# Antibody Fv variants against DNA topoisomerase I

The target is DNA topoisomerase I from Candidatus Bathyarchaeota, possibly a single domain of it: MSEKGSKSNPSGKCEICSRESINKYCELHEKAYKIIVRKYDDWRNALGITWKEYLNEVARNPYTGSWAREVAEHLMKSEG

The starting Fv, numbered sequentially along each chain, is: VH: EVTLKESGPALVKPTQTLTLTCTFSGFDAETWDGGIGWIRQPPGKALEWLANIDFEDDIDYNPSLKNRLTISKDTSKNQVVLTMTNMDPVDTATYYCARHLLFIFVVWGQGTMVTVSS VL: DIQMTQSPSSLSASVGDRVTITCLASEDINLELAWYQQKPGKAPKLLIYAASPLKSGVPSRFSGSGSGTDYTLTISSLQPEDFATYYCQQRWSLPLTFGGGTKVEIK

Predicted starting complex, target first:
């Protein structure tokens, strides 16, 4: 694994899967992260759900894709 | 604001094919965690799930009706279409489309009554 | 398929009464249950998702509880606008299935 880091990601590795990454997450985890954040507005507006409850819904649902599940599980661990 | 409206014929003869259109607005069609589902309710009876389509084209059908149902979407028109073949008087029901978020039906259309009779 | 059995199928109650509706799943559904309210001639309306959390705007007299296979919806003090039919729905596995409904009527 190359040790290519950046200012925002000194290790040069995705925090979730250890692939090389300029950003905090690799391309696929980054795409999933952006969609998770964007969709939270929809869930909050529809249900009044909190961020932590929402991440749990994403992670628990058997029909959630593996990239999105991995992001949600990572966020639940790192944010409490 | 999320809105959904069902359209289609009010009366269908037995053996004919029913085509229903759900026109929706007010939410982003470009996610994998949700979409549009169809549910029906015969007069005075319980709700029955028919089919779901999400915005990445994952489709689920109720297996009891799978050979009769086809669901598709046209994101350029904000529409989802349900087709049900070989209609029978027992299929007389109000048909609803609904926005789902991971199979929670969070917003429903007003419904359209379809009567199947000769 | 997961079968959802609601009880009672109907009940009569007075304004101010405490009402309890039950939903029994044929197998463990791990809190993946929603409750809907439907008034005559209207579309269903979501009340509760994931067994207990209330959808925003739903009055606090509604509560959901349960785990495993056994779930309940409680209305702590029935109001005139609560006379409706209530449905549970599981989202744990496909096909998605609803309970048979519980009609709450004026005594």
């Amino acid at each position: 694994m190359s040790e290519k880091g950046s200012k925002s990601n000194p290790s040069g590795k995705c925090e979730i899967c250890s692939r090389e990454s300029i950003n905090k997450y690799c391309e696929l985890h980054e795409k999933a992260y952006k969609i998770i954040v964007r969709k939270y507005d929809d869930w909050r507006n529809a249900l009044g759900i909190t961020w932590k409850e929402y991440l749990n819904e994403v992670a628990r649902n058997p029909y959630t894709g593996s990239w999105a599940r991995e992001v949600a599980e990572h966020l639940m661990k790192s944010e409490g | 604001e999320v809105t959904l409206k069902e359209s289609g014929p009010a009366l269908v003869k037995p053996t004919q094919t029913l085509t229903l259109t759900c026109t929706f607005s007010g939410f982003d069609a470009e996610t994998w965690d949700g979409g549009i589902g169809w549910i029906r309710q015969p007069p005075g009876k319980a709700l029955e799930w028919l089919a779901n389509i999400d915005f990445e084209d994952d489709i689920d059908y109720n297996p009891s009706l799978k050979n009769r149902l086809t669901i598709s979407k046209d994101t350029s028109k904000n529409q989802v279409v349900l087709t049900m073949t070989n209609m029978d008087p027992v299929d007389t029901a109000t048909y609803y489309c609904a926005r789902h978020l991971l199979f929670i039906f969070v917003v429903w259309g007003q419904g359209t009554m379809v009567t199947v009779s000769s | 398929d997961i079968q959802m059995t609601q009880s009672p199928s109907s009940l009569s109650a007075s304004v101010g009464d405490r009402v309890t509706i039950t939903c029994l799943a044929s197998e463990d559904i791990n809190l993946e249950l929603a409750w809907y309210q439907q008034k005559p001639g209207k579309a269903p309306k979501l009340l509760i998702y994931a067994a207990s959390p209330l959808k925003s705007g739903v009055p606090s007299r509604f509560s959901g509880s349960g785990s495993g296979t056994d779930y309940t919806l409680t209305i702590s003090s029935l109001q005139p606008e609560d006379f409706a039919t209530y449905y549970c729905q599981q989202r744990w596995s496909l096909p998605l299935t609803f309970g048979g409904g519980t009609k709450v009527e004026i005594k």

All structures and changes in binding described here are computed, and none has been confirmed by measurement.

## The binding loops and neighboring framework

In round 1, with heavy Arg99Tyr + light Leu94His, the predicted association with the target seems to hold. The mutations remove a positive charge from CDR-H3 and make a CDR-L3 position more polar. Neither design can be placed reliably on the target, so contacts offer no explanation. The starting design remains the reference, the best design so far, on which each new variant is built.

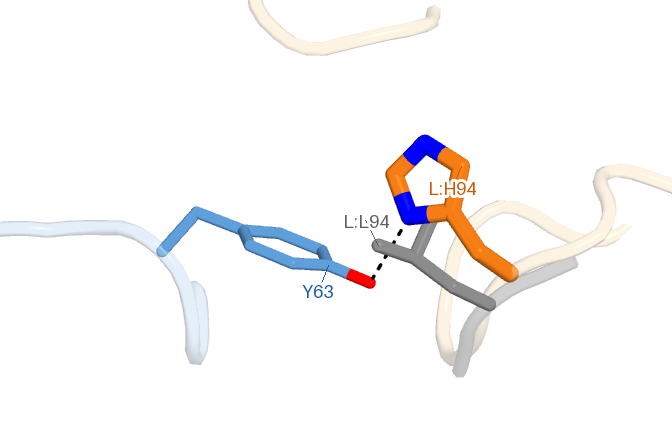
Light Leu94His is shown with target Tyr63, with the old side chain in gray, the new one in orange and the target residue in blue. Dashes in these pictures mark polar contacts in a single prediction; the discussion ignores those that don't recur across predictions.

In round 2, heavy Leu101Val renders the binder less sticky toward the target in the prediction. Valine keeps this CDR-H3 position hydrophobic but is shorter and branches closer to the backbone. Lost reach could be the cause, although the binding geometry is too uncertain to tell. Leucine stays.

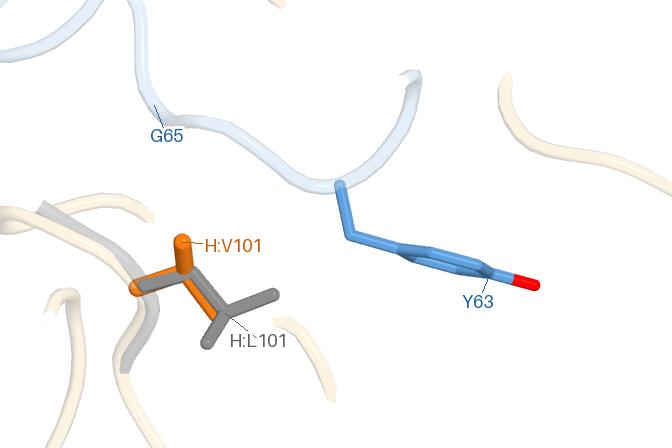
Heavy Leu101Val is shown with target Tyr63 and Gly65, the old binder overlaid on the new pose.

In round 3, with heavy Glu30Tyr, the modelled binder appears to bind about as tightly as the reference. An acidic side chain in CDR-H1 becomes a neutral aromatic one, but neither has dependable contacts to compare. The mutation is not carried forward.

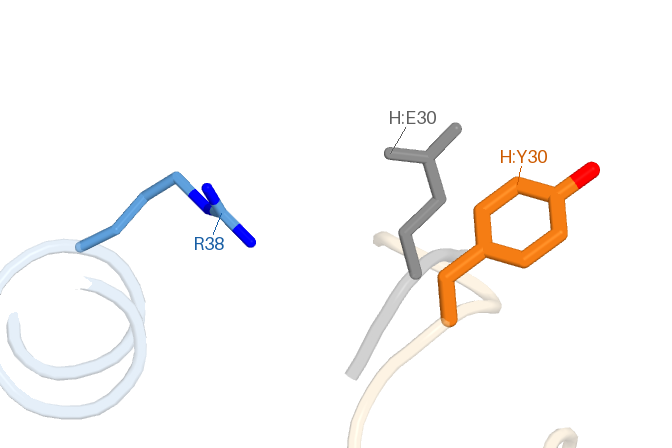
Heavy Glu30Tyr is shown with target Arg38.

In round 4, given light Tyr49Leu, binding is expected to diminish. This framework position borders CDR-L2, and leucine lacks both the broad ring and the hydroxyl of tyrosine. The orientation on the target is still unresolved, so the loss cannot be traced to a particular contact. Tyrosine is retained.

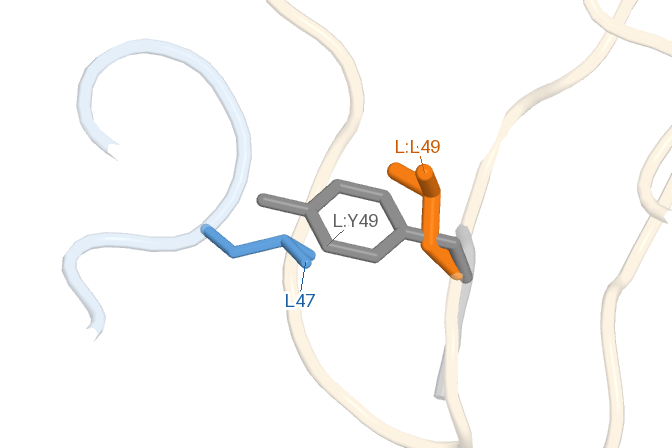
Light Tyr49Leu is shown with target Leu47, the old binder overlaid on the new pose.

In round 5, heavy Ile104Asn + light Glu32Asp is predicted to be roughly neutral for binding. The first mutation makes a hydrophobic CDR-H3 position polar, and the second shortens a CDR-L1 side chain while keeping its negative charge. No trustworthy binding geometry emerges, and the reference is unchanged.

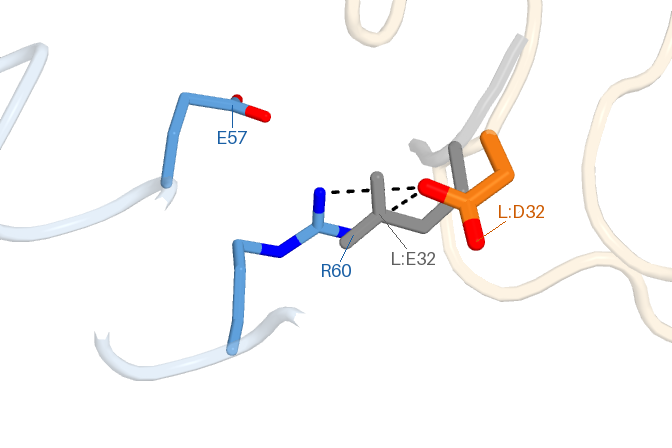
Light Glu32Asp is shown with target Glu57 and Arg60.

In round 6, with light Glu32Gln, the predicted association seems to improve. The Fv now has a credible placement, in which light Gln32 rests against Pro62 in a target loop. Glutamine is about the size of glutamate but uncharged, so the gain plausibly reflects less repulsion from nearby target Glu57. This fits round 5, where aspartate keeps the charge and the pair brings no gain. The variant becomes the reference.

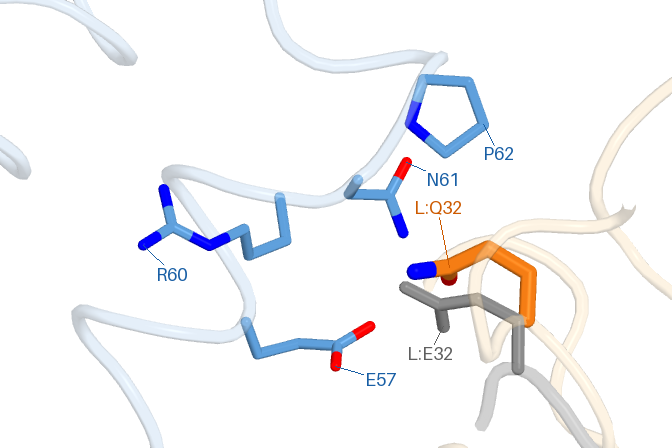
Light Glu32Gln is shown with target Glu57, Arg60, Asn61 and Pro62.

## Contacts around target Trp43 and Glu57

In round 7, heavy Leu101Met leaves the modelled binder about as sticky as the reference. Leucine lies against target Trp43, and the longer, more flexible methionine also reaches target Asp42 on the same helix. The added contact brings no evident benefit. Together with the valine result, this suggests that the position needs a hydrophobic side chain of sufficient length. Leucine is kept.

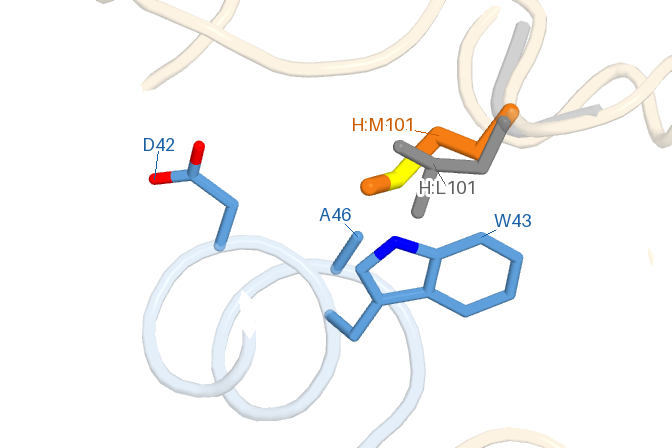
Heavy Leu101Met is shown with target Asp42, Trp43 and Ala46.

In round 8, with heavy Trp32Ser + light Arg91Asn, the binder is predicted to bind about as tightly as before. In CDR-H1, tryptophan leans on target Asp42, which serine only grazes. In CDR-L3, arginine forms a salt bridge with target Glu57 and a backbone hydrogen bond to target Tyr63, whereas asparagine just brushes target Asn61.

Elsewhere, light Leu31 gains contact with target Arg60, and light Leu94 gains a backbone hydrogen bond to target Tyr63. These may offset the losses, but the effects of the two mutations cannot be separated. Neither is adopted.

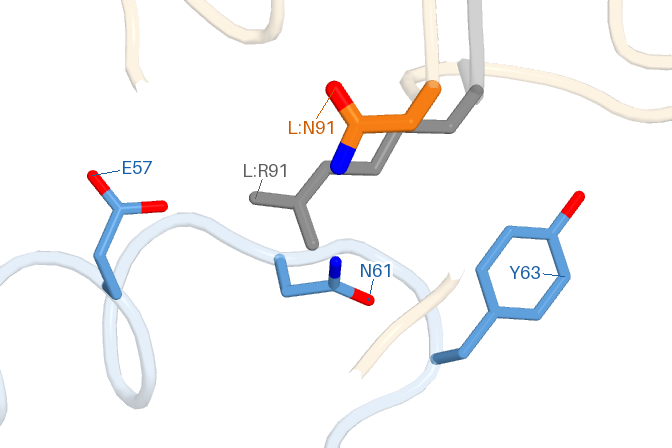
Light Arg91Asn is shown with target Glu57, Asn61 and Tyr63.

In round 9, given heavy Leu102Gly + light Pro53Leu, improved binding is expected. Heavy Leu102 in CDR-H3 contacts target Trp43 and Asn61, while glycine retains only a faint touch on Trp43. Its neighbors become more engaged, with heavy Leu101 reaching target Asp42 and heavy Ile104 settling against target Trp43. In CDR-L2, proline has no consistent partner, but leucine lies against target Glu53.

Glycine may let CDR-H3 fit more closely, and leucine may add useful buried surface, but neither is tested alone. Both enter the new reference.

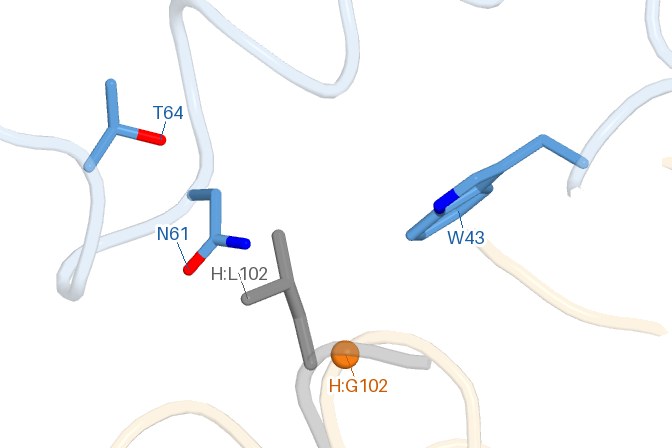
Heavy Leu102Gly is shown with target Trp43, Asn61 and Thr64.

In round 10, light Leu31Lys + light Gln32Arg is computed to be about neutral for binding. Lysine, like leucine, makes only glancing contact with target Arg60. Light Gln32 skims target Glu57, Arg60 and Pro62 in this reference, whereas arginine forms a salt bridge with Glu57 and lies against target Asn61. However, light Arg91 and Trp92 lose their backbone hydrogen bonds to target Tyr63, which may cancel the value of the new charge pair. The reference stands.

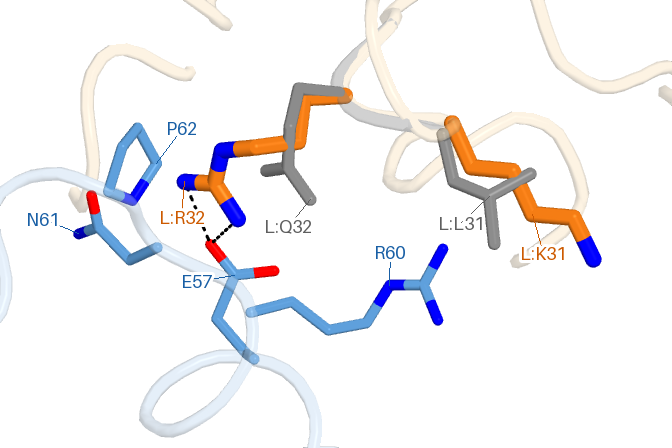
Light Leu31Lys + light Gln32Arg is shown with target Glu57, Arg60, Asn61 and Pro62.

In round 11, with heavy Gly102Met + heavy Phe103Trp, the predicted association seems to deteriorate. Methionine reaches target Trp43, Val58 and Asn61, and tryptophan sits against target Tyr63 as phenylalanine does. Yet heavy Leu101 loses target Asp42, and the backbone hydrogen bonds from light Arg91 and Trp92 to target Tyr63 disappear. The combined bulk in CDR-H3 may displace neighboring contacts, and the pair is set aside.

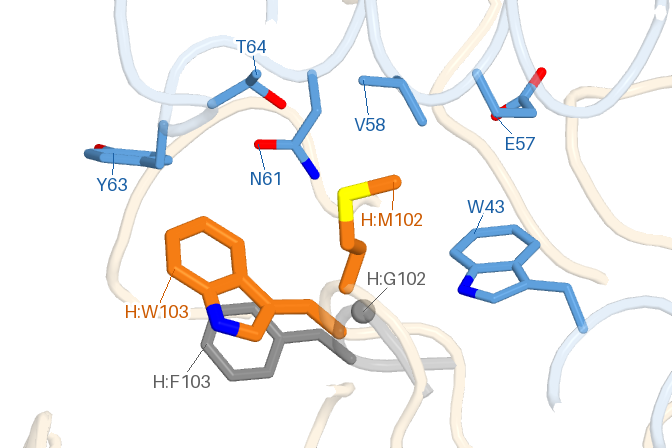
Heavy Gly102Met + heavy Phe103Trp is shown with target Trp43, Glu57, Val58, Asn61, Tyr63 and Thr64.

## Charged helix surfaces and the patch at target Leu47

In round 12, heavy Trp32Arg + light Leu31Tyr makes the binder stickier toward the target in the prediction. Arginine preserves the packing against target Asp42 and adds a salt bridge to it. Tyrosine rests against target Arg60, which leucine scarcely reaches, and aromatic rings generally pair well with arginine. Light Leu94 loses its contact with target Tyr63. Either mutation or both could account for the gain, and the pair is carried forward as the reference.

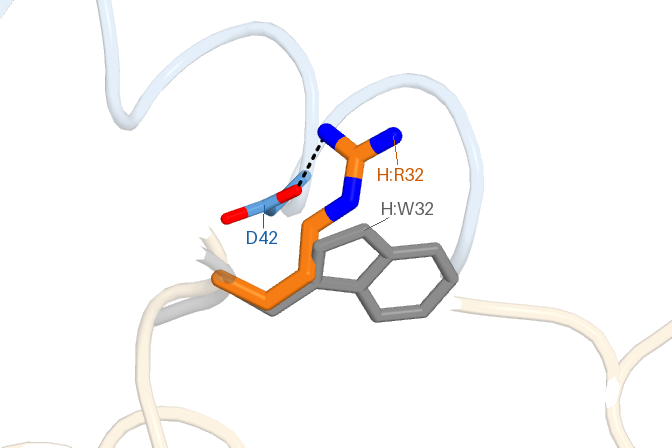
Heavy Trp32Arg is shown with target Asp42.

In round 13, with heavy Arg32Tyr + light Arg91Pro, the modelled binder appears to bind less tightly. Tyrosine still contacts target Asp42 but cannot form the salt bridge. Proline, which restricts the backbone and has no charge, gives up both the salt bridge with target Glu57 and the hydrogen bond to target Tyr63.

Heavy Ile104 also loses its packing with target Trp43, light Gln32 its packing with target Pro62, and light Trp92 its hydrogen bond to target Tyr63. A new backbone hydrogen bond between heavy Thr31 and target Arg38 apparently does not compensate. Both arginines stay.

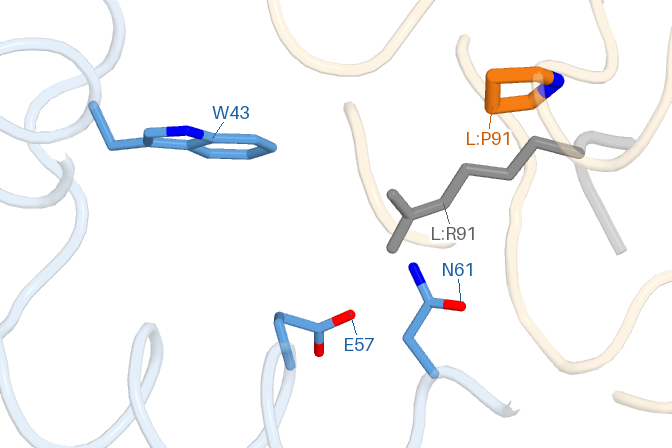
Light Arg91Pro is shown with target Trp43, Glu57 and Asn61.

In round 14, given light Tyr49Trp, diminished binding is expected. Both rings cover the hydrophobic target residues Leu47 and Ile49, but with tryptophan, light Leu53 no longer meets target Glu53. The larger ring may disturb the fit of CDR-L2. Since the smaller leucine also fares worse in round 4, tyrosine seems well sized for this site and is retained.

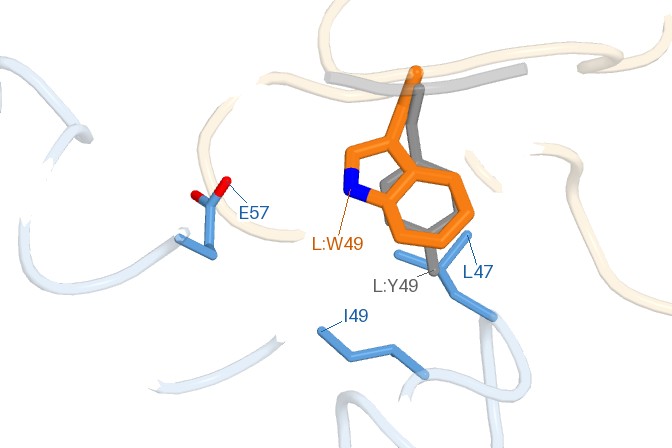
Light Tyr49Trp is shown with target Leu47, Ile49 and Glu57.

In round 15, light Arg91Asn is predicted to be unfavorable for binding. The short, neutral asparagine loses the salt bridge with target Glu57, and the hydrogen bond to target Tyr63 gives way to a marginal contact. Light Ala50 gains contact with target Glu57, while light Gln32 parts from target Pro62.

The same mutation is tolerated in round 8, with a partner mutation and an earlier reference. Its cost therefore seems to depend on whether surrounding residues can compensate. The reference is unchanged.

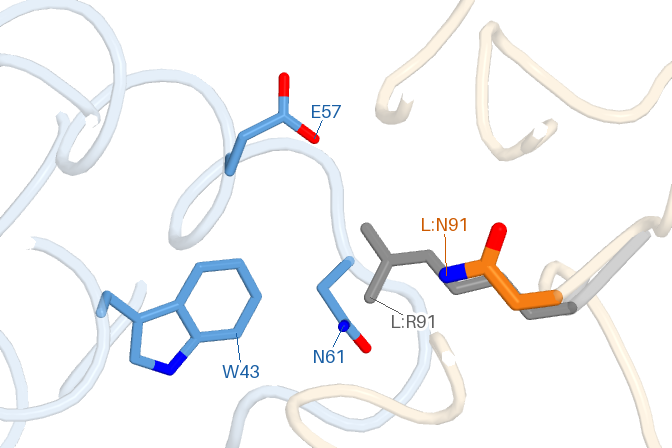
Light Arg91Asn is shown with target Trp43, Glu57 and Asn61.

## The interface as a whole

The best design is the round 12 variant: VH: EVTLKESGPALVKPTQTLTLTCTFSGFDAETRDGGIGWIRQPPGKALEWLANIDFEDDIDYNPSLKNRLTISKDTSKNQVVLTMTNMDPVDTATYYCARHLGFIFVVWGQGTMVTVSS VL: DIQMTQSPSSLSASVGDRVTITCLASEDINYQLAWYQQKPGKAPKLLIYAASLLKSGVPSRFSGSGSGTDYTLTISSLQPEDFATYYCQQRWSLPLTFGGGTKVEIK

It carries heavy Trp32Arg + heavy Leu102Gly + light Leu31Tyr + light Glu32Gln + light Pro53Leu. Its predicted binding is far better than that of the start, and its interface is modelled with moderate confidence.

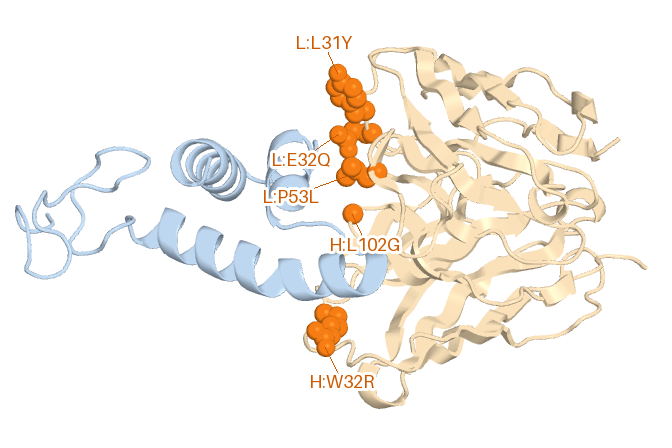
The whole final complex is shown with the target in pale blue, the binder in pale orange and the side chains that differ from the start as orange spheres.

The predictions favor complementary charges along the target's helices: heavy Arg32 at target Asp42 and light Arg91 at target Glu57. Heavy Asp33, which is never varied, likewise pairs with target Lys39. At light position 32, neutral glutamine beside target Pro62 is preferred to glutamate, the only gain isolated to a single mutation.

They also favor fitted hydrophobic and aromatic side chains. Heavy Leu101 and Ile104 meet target Trp43, with a small glycine at heavy position 102. Light Tyr49 covers target Leu47 and Ile49, light Leu53 meets target Ile49 and Glu53, and light Tyr31 lies against target Arg60. Target Tyr63 is held by heavy Phe103 and by backbone hydrogen bonds with light Arg91 and Trp92.

The predictions argue against shortening heavy Leu101, enlarging heavy positions 102 and 103 together, replacing light Tyr49 with leucine or tryptophan, and removing light Arg91 without compensation. A new contact is expected to offer little when it costs established ones nearby.